# Reading the interface of a minibinder for LolD

The starting design is a 71-residue minibinder that sits against an archaeal LolD, a lipoprotein-releasing system ATP-binding protein, mainly through its second and third helices and the loop between them.

Target: MAEYILEIKDLHKKYDEGTSTEVHALRGLSLTVKKGEMIAIMGPSGCGKSTLLNMIGGLDKFTSGELYINGNEINTLSDNAMSEFRAFNLGFIFQLFNLFDFLSATQNVMVPLLIQRIPKSRAQRQAELLLRELGLGGHLDHTSSQLSGGQQQRVAIARSLVTQPSILLGDEPTGDLDSSTASDIVSLFRRINLENKQTLVLVTHNQWIADHCDRTIRMSDGRVIDDGLGGKINDN

Starting design: MTLFEKRTKAYGEILEELNIDPSSEKSADQVAEYFAFNLFFPFSESSSLEEVKEKVEKYKDLIREIFEELN

Computed backbone of the complex, before any changes:
């Protein structure tokens, strides 16, 4: 019954609860994502997109509701179980790449494998293979200063994929790239989705990028207002 | 300060102690942010920056080993 890789039921998130600066960032949000979907999450600034991504990524606790990833209810996991779950199931792509500037492309991709205690020689071979698959075979030993923004993002994508996550999360993953380069990266995401059946959840403000996804989830004021399933969700 | 910001700051201090962060403040913050996301950290959190620093200190040896392997 793992039709949905991500299932969210009535999710609430409040910051500074009970104070004068309280923010109700997610207001009873529900949504589902099927395994192998590539989806966009869109909405105006401050609508809760990044908050939602942080809840899915396990970076912060939600106030109430249910969140299931790969059939596991996240809020029932112990701290150690959640940390292990995150390591096996989630990959994250940052807008600003977050590469180690003093490491080569290969070394950057090796880091998550070394965290998992994979021997150096095996980690290196796996990193190099994946970088070649992503078109960086001529740049394996280059550092960030020797790579374009698009190449840096391909390294970050390789780093996020090398552990073979169930869901790949992106927070404005092309936001720091020019339009031509952004288009190439979106095409790469689509190829990864189709060839590996990789589930991708991308937060973006760019409709053009969303148009290349399987569907678009639209948010406003901490709620899903359109889940992209041709549903009868009607806020008006 | 959010829990994620506290974790990022704590990892930044560990990287500095280990002389791992070579080049710039921006690069240092990006590296610390990567570790704040990717290394195990109790989901239930600590309330103060000092409590967060105590929890992430246990990853200092792992971080050292990773960068020793890469050199």
């Amino acid at each position: 019954m793992a039709e949905y890789i991500l299932e969210i039921k009535d999710l609430h998130k409040k910051y500074d609860e009970g104070t004068s600066t309280e923010v109700h960032a997610l207001r009873g949000l529900s949504l589902t994502v099927k395994k192998g979907e590539m989806i966009a999450i869109m909405g105006p600034s401050g609508c809760g997109k990044s908050t939602l991504l942080n809840m899915i990524g396990g970076l912060d606790k939600f106030t109430s509701g249910e969140l299931y990833i790969n059939g596991n209810e996240i809020n029932t996991l112990s701290d150690n179980a959640m940390s292990e779950f995150r390591a096996f199931n989630l990959g994250f792509i940052f807008q600003l790449f977050n590469l180690f500037d003093f490491l080569s492309a290969t070394q950057n991709v090796m880091v998550p494998l070394l965290i998992q205690r994979i021997p150096k020689s095996r980690a290196q071979r796996q990193a190099e293979l994946l970088l070649r698959e992503l078109g960086l075979g001529g740049h394996l030993d280059h550092t960030s200063s020797q790579l374009s923004g698009g190449q840096q993002q391909r390294v970050a994508i390789a780093r996020s994929l090398v552990t073979q996550p169930s869901i790949l999360l992106g927070d404005e993953p092309t936001g720091d790239l020019d339009s031509s380069t952004a288009s190439d990266i979106v095409s790469l995401f689509r190829r990864i989705n189709l060839e590996n059946k990789q589930t991708l959840v991308l937060v973006t403000h760019n409709q053009w990028i969303a148009d290349h996804c399987d569907r678009t989830i639209r948010m406003s004021d901490g709620r899903v207002i359109d889940d992209g399933l041709g549903g009868k969700i009607n806020d008006n | 300060m959010t829990l994620f910001e506290k974790r990022t700051k704590a990892y930044g201090e560990i990287l500095e102690e280990l002389n791992i962060d070579p080049s710039s403040e921006k690069s240092a913050d990006q590296v610390a942010e990567y570790f704040a996301f990717n290394l195990f950290f109790p989901f239930s959190e600590s309330s103060s920056l000092e409590e967060v620093k105590e929890k992430v200190e246990k990853y200092k040896d792992l971080i050292r080993e990773i960068f020793e392997e890469l050199n």

Binder helix 2 lies along the target's N98–F102 loop and reaches F92 and F94. The following loop meets the target around D79–S83, while helix 3 rests against target Q107–I115. All structures and binding effects here come from computation, not measurement. Each mutant is made from the running best, initially the starting design, and compared with it.

## 1. F41K/I66Q

With F41K/I66Q applied, predicted binding is greatly reduced. Binder F41 only grazes target S83 and R86, whereas I66 packs against L114 and I115. The mutant has no reliable pose. Losing hydrophobic packing is a plausible cause, but the two mutations cannot be separated.

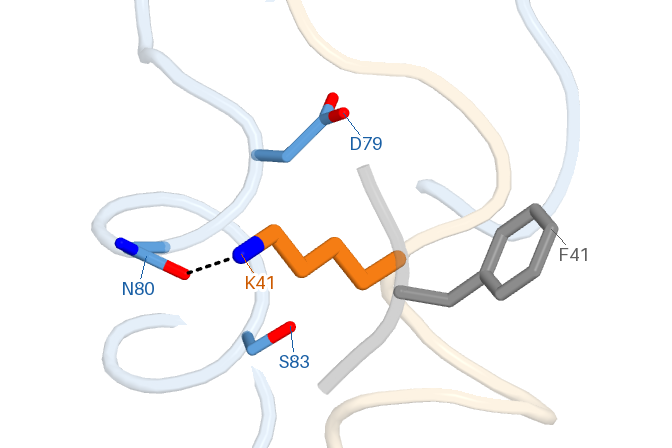
F41K near target D79, N80 and S83, with the old side chain gray, the new one orange and target residues blue. Dashes in these pictures mark polar contacts in a single prediction; only those that persist from model to model count as bonds in the text.

## 2. F67W

With F67W introduced, the computed affinity falls. In helix 3, F67 touches target F100 and F102; tryptophan keeps only F102, and contacts in the binder's loop rearrange. The larger ring may fit this aromatic patch less well.

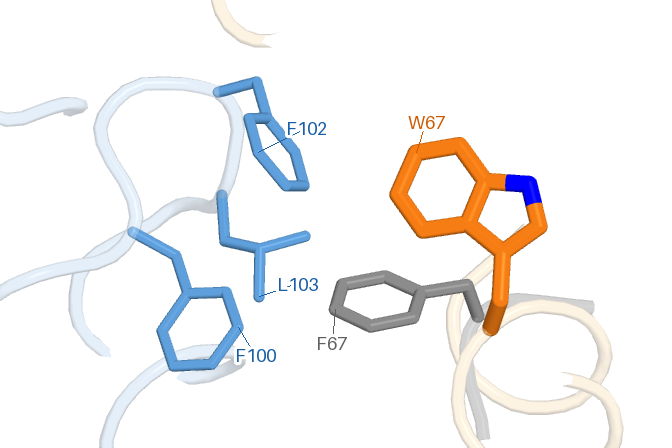
F67W with target F100, F102 and L103.

## 3. E45Q

E45Q seems binding-neutral in the prediction. The loop glutamate barely reaches target K61, while glutamine hydrogen-bonds to D60. The new bond brings no evident benefit, so the mutation is not kept.

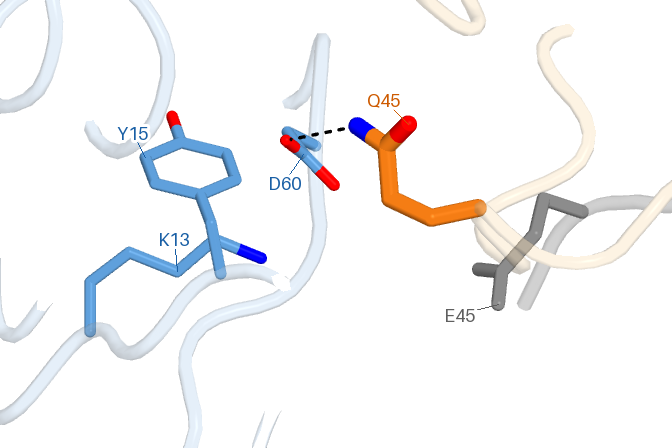
E45Q near target K13, Y15 and D60, with the old binder laid onto the new pose.

## 4. F35V/E65F

F35V/E65F strongly disfavors modelled binding. The pair removes a helix 2 ring that packs on target F100 and a helix 3 salt bridge to target R117. No dependable pose emerges, and either loss could be responsible.

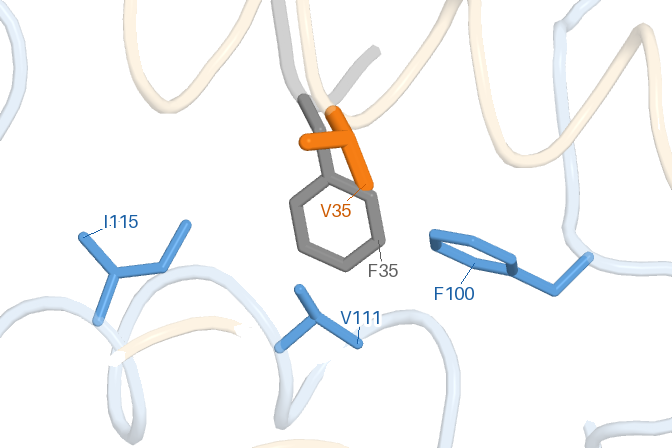
F35V with target F100, V111 and I115.

## 5. Y34K

Binding-wise, the Y34K mutant is predicted to be severely impaired. In helix 2, Y34 packs against target F100, V111 and R159. Lysine instead lies along N98–F100, hydrogen-bonding to the L99 backbone, and the binder shifts. A flexible, charged chain is probably a poor substitute for a broad ring beside hydrophobic residues and an arginine.

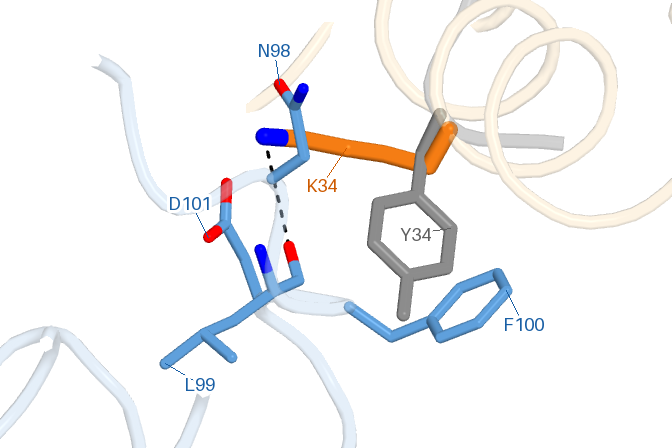
Y34K with target N98, L99, F100 and D101, with the old binder laid onto the new pose.

## 6. S27D

For the S27D mutant, the expected strength of binding persists. In helix 2, serine hydrogen-bonds to target D101; aspartate instead puts a negative charge beside it. The contacts do not explain why this costs so little. The starting design remains the running best.

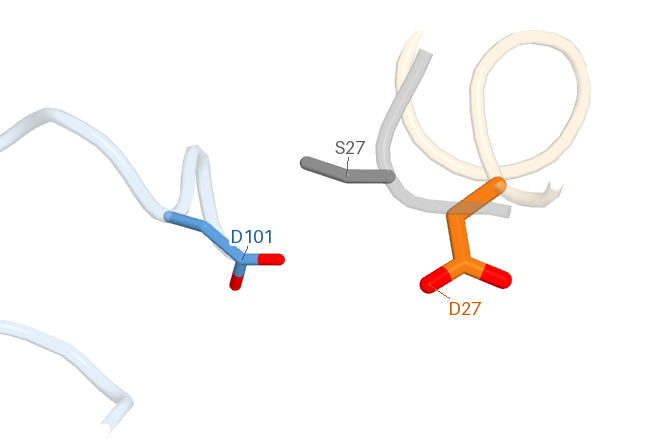
S27D beside target D101.

## 7. S44D

With S44D applied, binding is presumably maintained. Neither side chain makes a lasting target contact from this loop position, which fits the lack of change. The mutation is not kept.

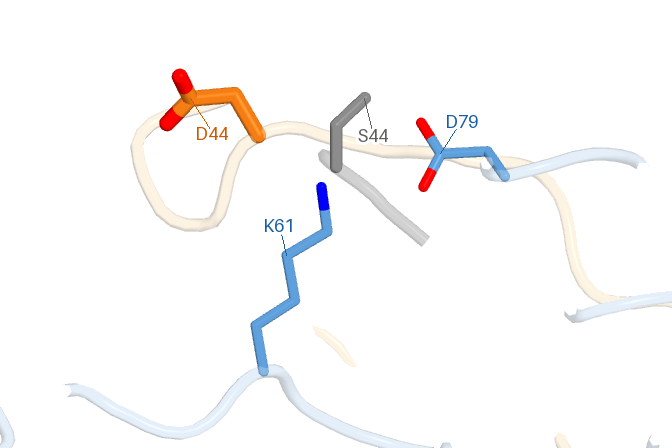
S44D near target K61 and D79.

## 8. S27R

With S27R introduced, predicted affinity holds steady. Arginine replaces the serine's hydrogen bond with a salt bridge to target D101. Since opposite charges at position 27 fare alike, charge there seems to matter little. Serine stays.

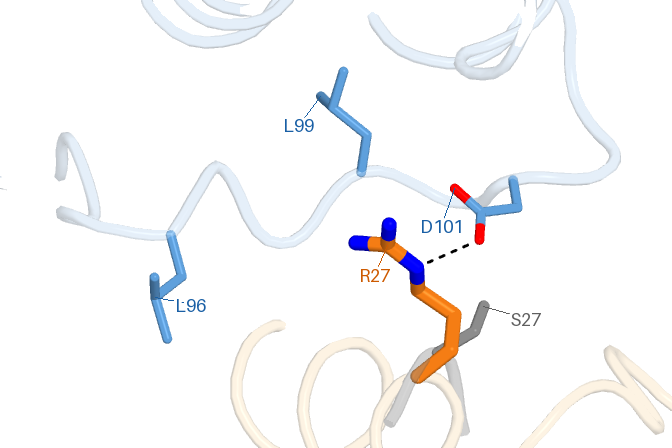
S27R with target L96, L99 and D101.

## 9. P22Y/I66W

P22Y/I66W seems to hurt computed binding badly. Yet binder position 22 still packs on target F102, and position 66 on L114 and I115. These contacts do not explain the drop; extra bulk or loss of the proline's loop rigidity could contribute.

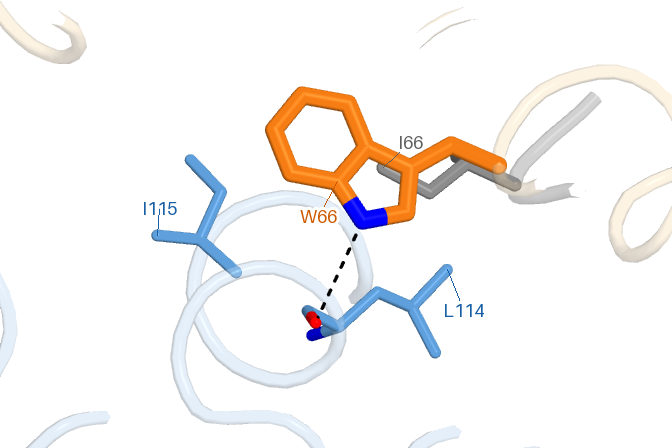
I66W with target L114 and I115.

## 10. F40R/L70E

F40R/L70E heavily disfavors predicted binding. Arginine trades the loop phenylalanine's packing on target S83 for a backbone hydrogen bond there and packing on R86. Binder L70 nestles among target L103, Q107, M110 and L114, but glutamate merely brushes K120, and the pose shifts. Vacating that largely hydrophobic patch is a likely cause, though neither mutation is tested alone.

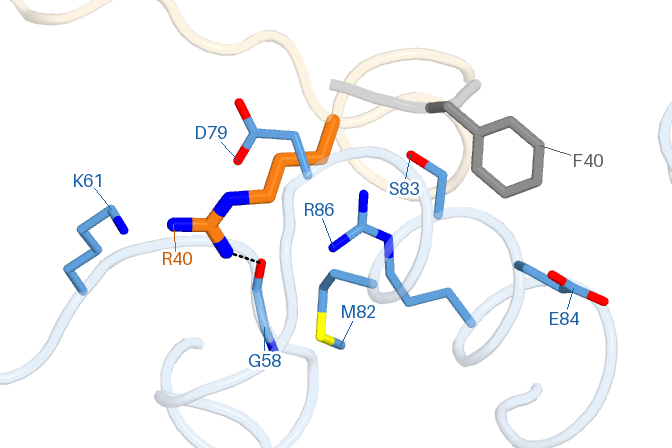
F40R with nearby target residues including M82, S83 and R86.

## 11. I66K

Binding-wise, the I66K mutant is modelled as greatly impaired. Isoleucine's packing on target L114 and I115 gives way to no trustworthy pose at all. This single mutation suggests that the patch needs a fitting hydrophobic partner, consistent with mutants 1 and 9.

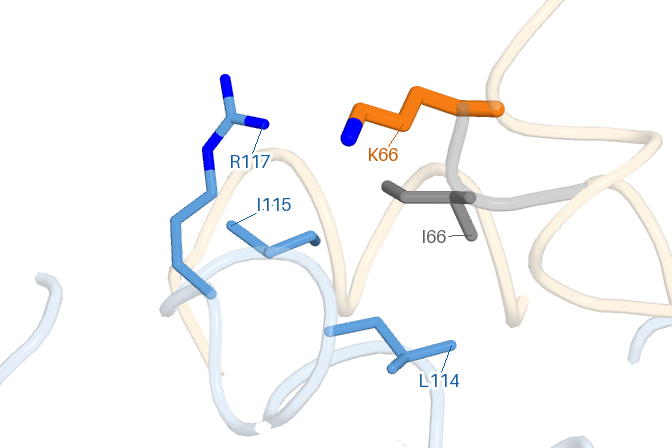
I66K near target L114, I115 and R117, with the mutant laid onto the earlier design's pose.

## 12. S27Q

For the S27Q mutant, the predicted strength of binding grows. Glutamine keeps serine's packing on target D101 and hydrogen-bonds to the backbone at L99 and D101. Its reach and neutral amide may suit this loop's backbone in a way aspartate and arginine do not. Although binder F43 loses its packing, this becomes the running best.

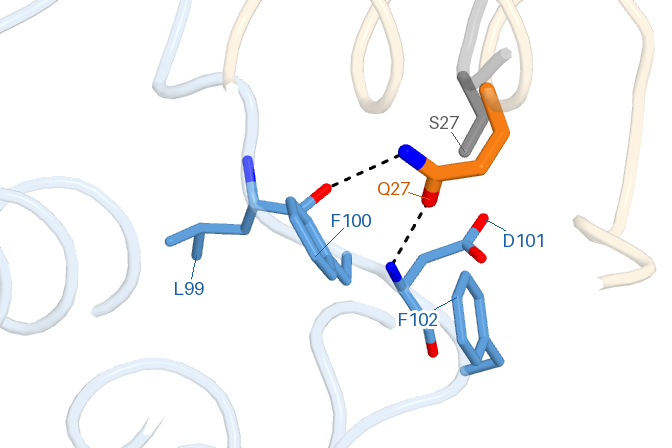
S27Q with target L99, F100, D101 and F102.

## 13. Q30T

With Q30T applied, binding is presumably enhanced. In helix 2, threonine keeps the packing on target N98 but gives up hydrogen bonds with L96 and N98. Elsewhere, binder V31 gains target F102, and binder K55 forms a salt bridge with D79. The shorter side chain may let the helix settle differently. Q30T joins S27Q in the running best.

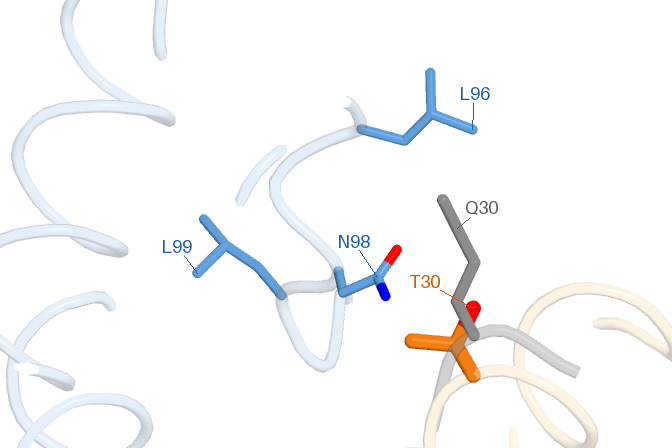
Q30T with target L96, N98 and L99.

## 14. Q27F/L62V

With Q27F/L62V introduced, computed affinity falls sharply. Phenylalanine packs along target F100–F102 but cannot make glutamine's hydrogen bonds. In helix 3, L62 packs on target I115 and R117, whereas the shorter valine hardly reaches R117. Either loss could matter, and neither mutation is kept.

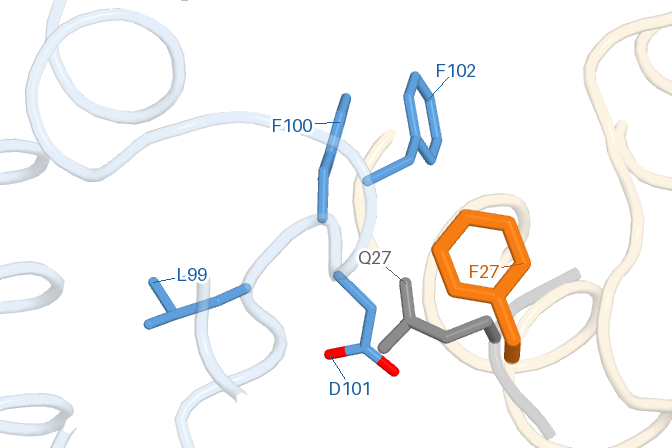
Q27F with target L99, F100, D101 and F102.

## 15. F37T/F40A

F37T/F40A seems to help predicted binding. At the end of helix 2, threonine retains the packing on target L59, F92 and F94. Alanine gives up packing on G58, L59 and R86, and the backbone hydrogen bond to R86 passes from binder position 37 to 40. Smaller side chains may ease crowding, though the gain belongs to the pair. Both enter the running best.

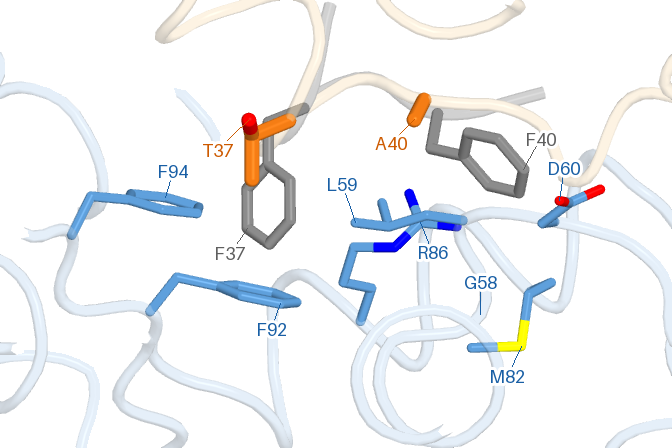
F37T/F40A with target residues including L59, R86, F92 and F94.

## 16. P42L

P42L strongly disfavors modelled binding. In the running best, this proline packs on target K61 and M82; with leucine, no credible pose is found. Proline's ring restricts the backbone, so it may hold the binder's loop in shape. The mutation is discarded.

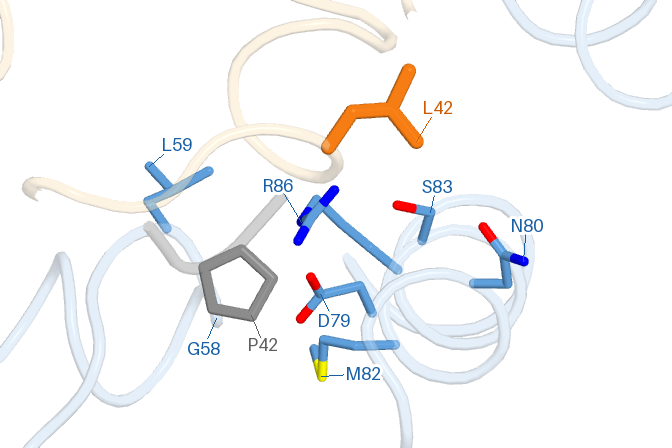
P42L near target L59, D79, M82 and S83, with the mutant laid onto the earlier design's pose.

## The resulting design

The best design overall is mutant 15, carrying S27Q/Q30T/F37T/F40A. It is predicted to bind far better than the start, with a confidently modelled interface.

Final design: MTLFEKRTKAYGEILEELNIDPSSEKQADTVAEYFATNLAFPFSESSSLEEVKEKVEKYKDLIREIFEELN

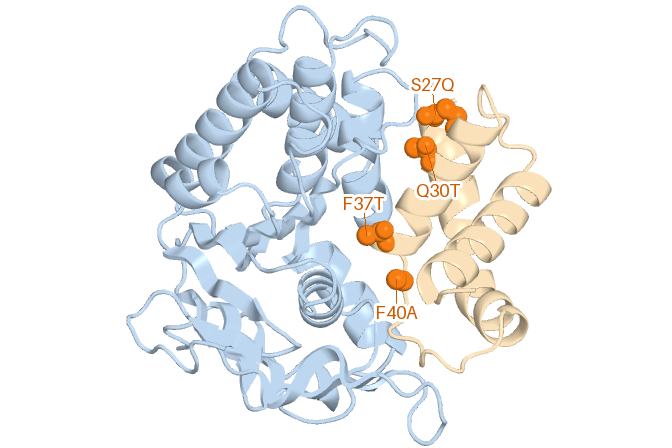
The whole final complex, with the target pale blue, the binder pale orange and side chains that differ from the start as orange spheres.

## What this target wants from a binder

The predictions favor well-fitted hydrophobic side chains over the target's F100, F102 and L103–I115 surface: tyrosine at binder position 34, isoleucine at 66 and phenylalanine at 67. Binder F35, L62 and L70 pack there too, and E65 pairs with target R117, but these were changed only in double mutants, so their individual importance is less certain.

Along the target's N98–D101 loop, the predictions favor glutamine at binder position 27 for backbone hydrogen bonds and a compact threonine at 30. Near target L59 and R86, they favor threonine at 37 together with alanine at 40, and proline at 42 against K61 and M82.

The substitutions to avoid, by these predictions, are lysine at binder position 34 or 66, tryptophan at 67 and leucine at 42. The charge changes tried at 27, 44 and 45 offer no computed advantage.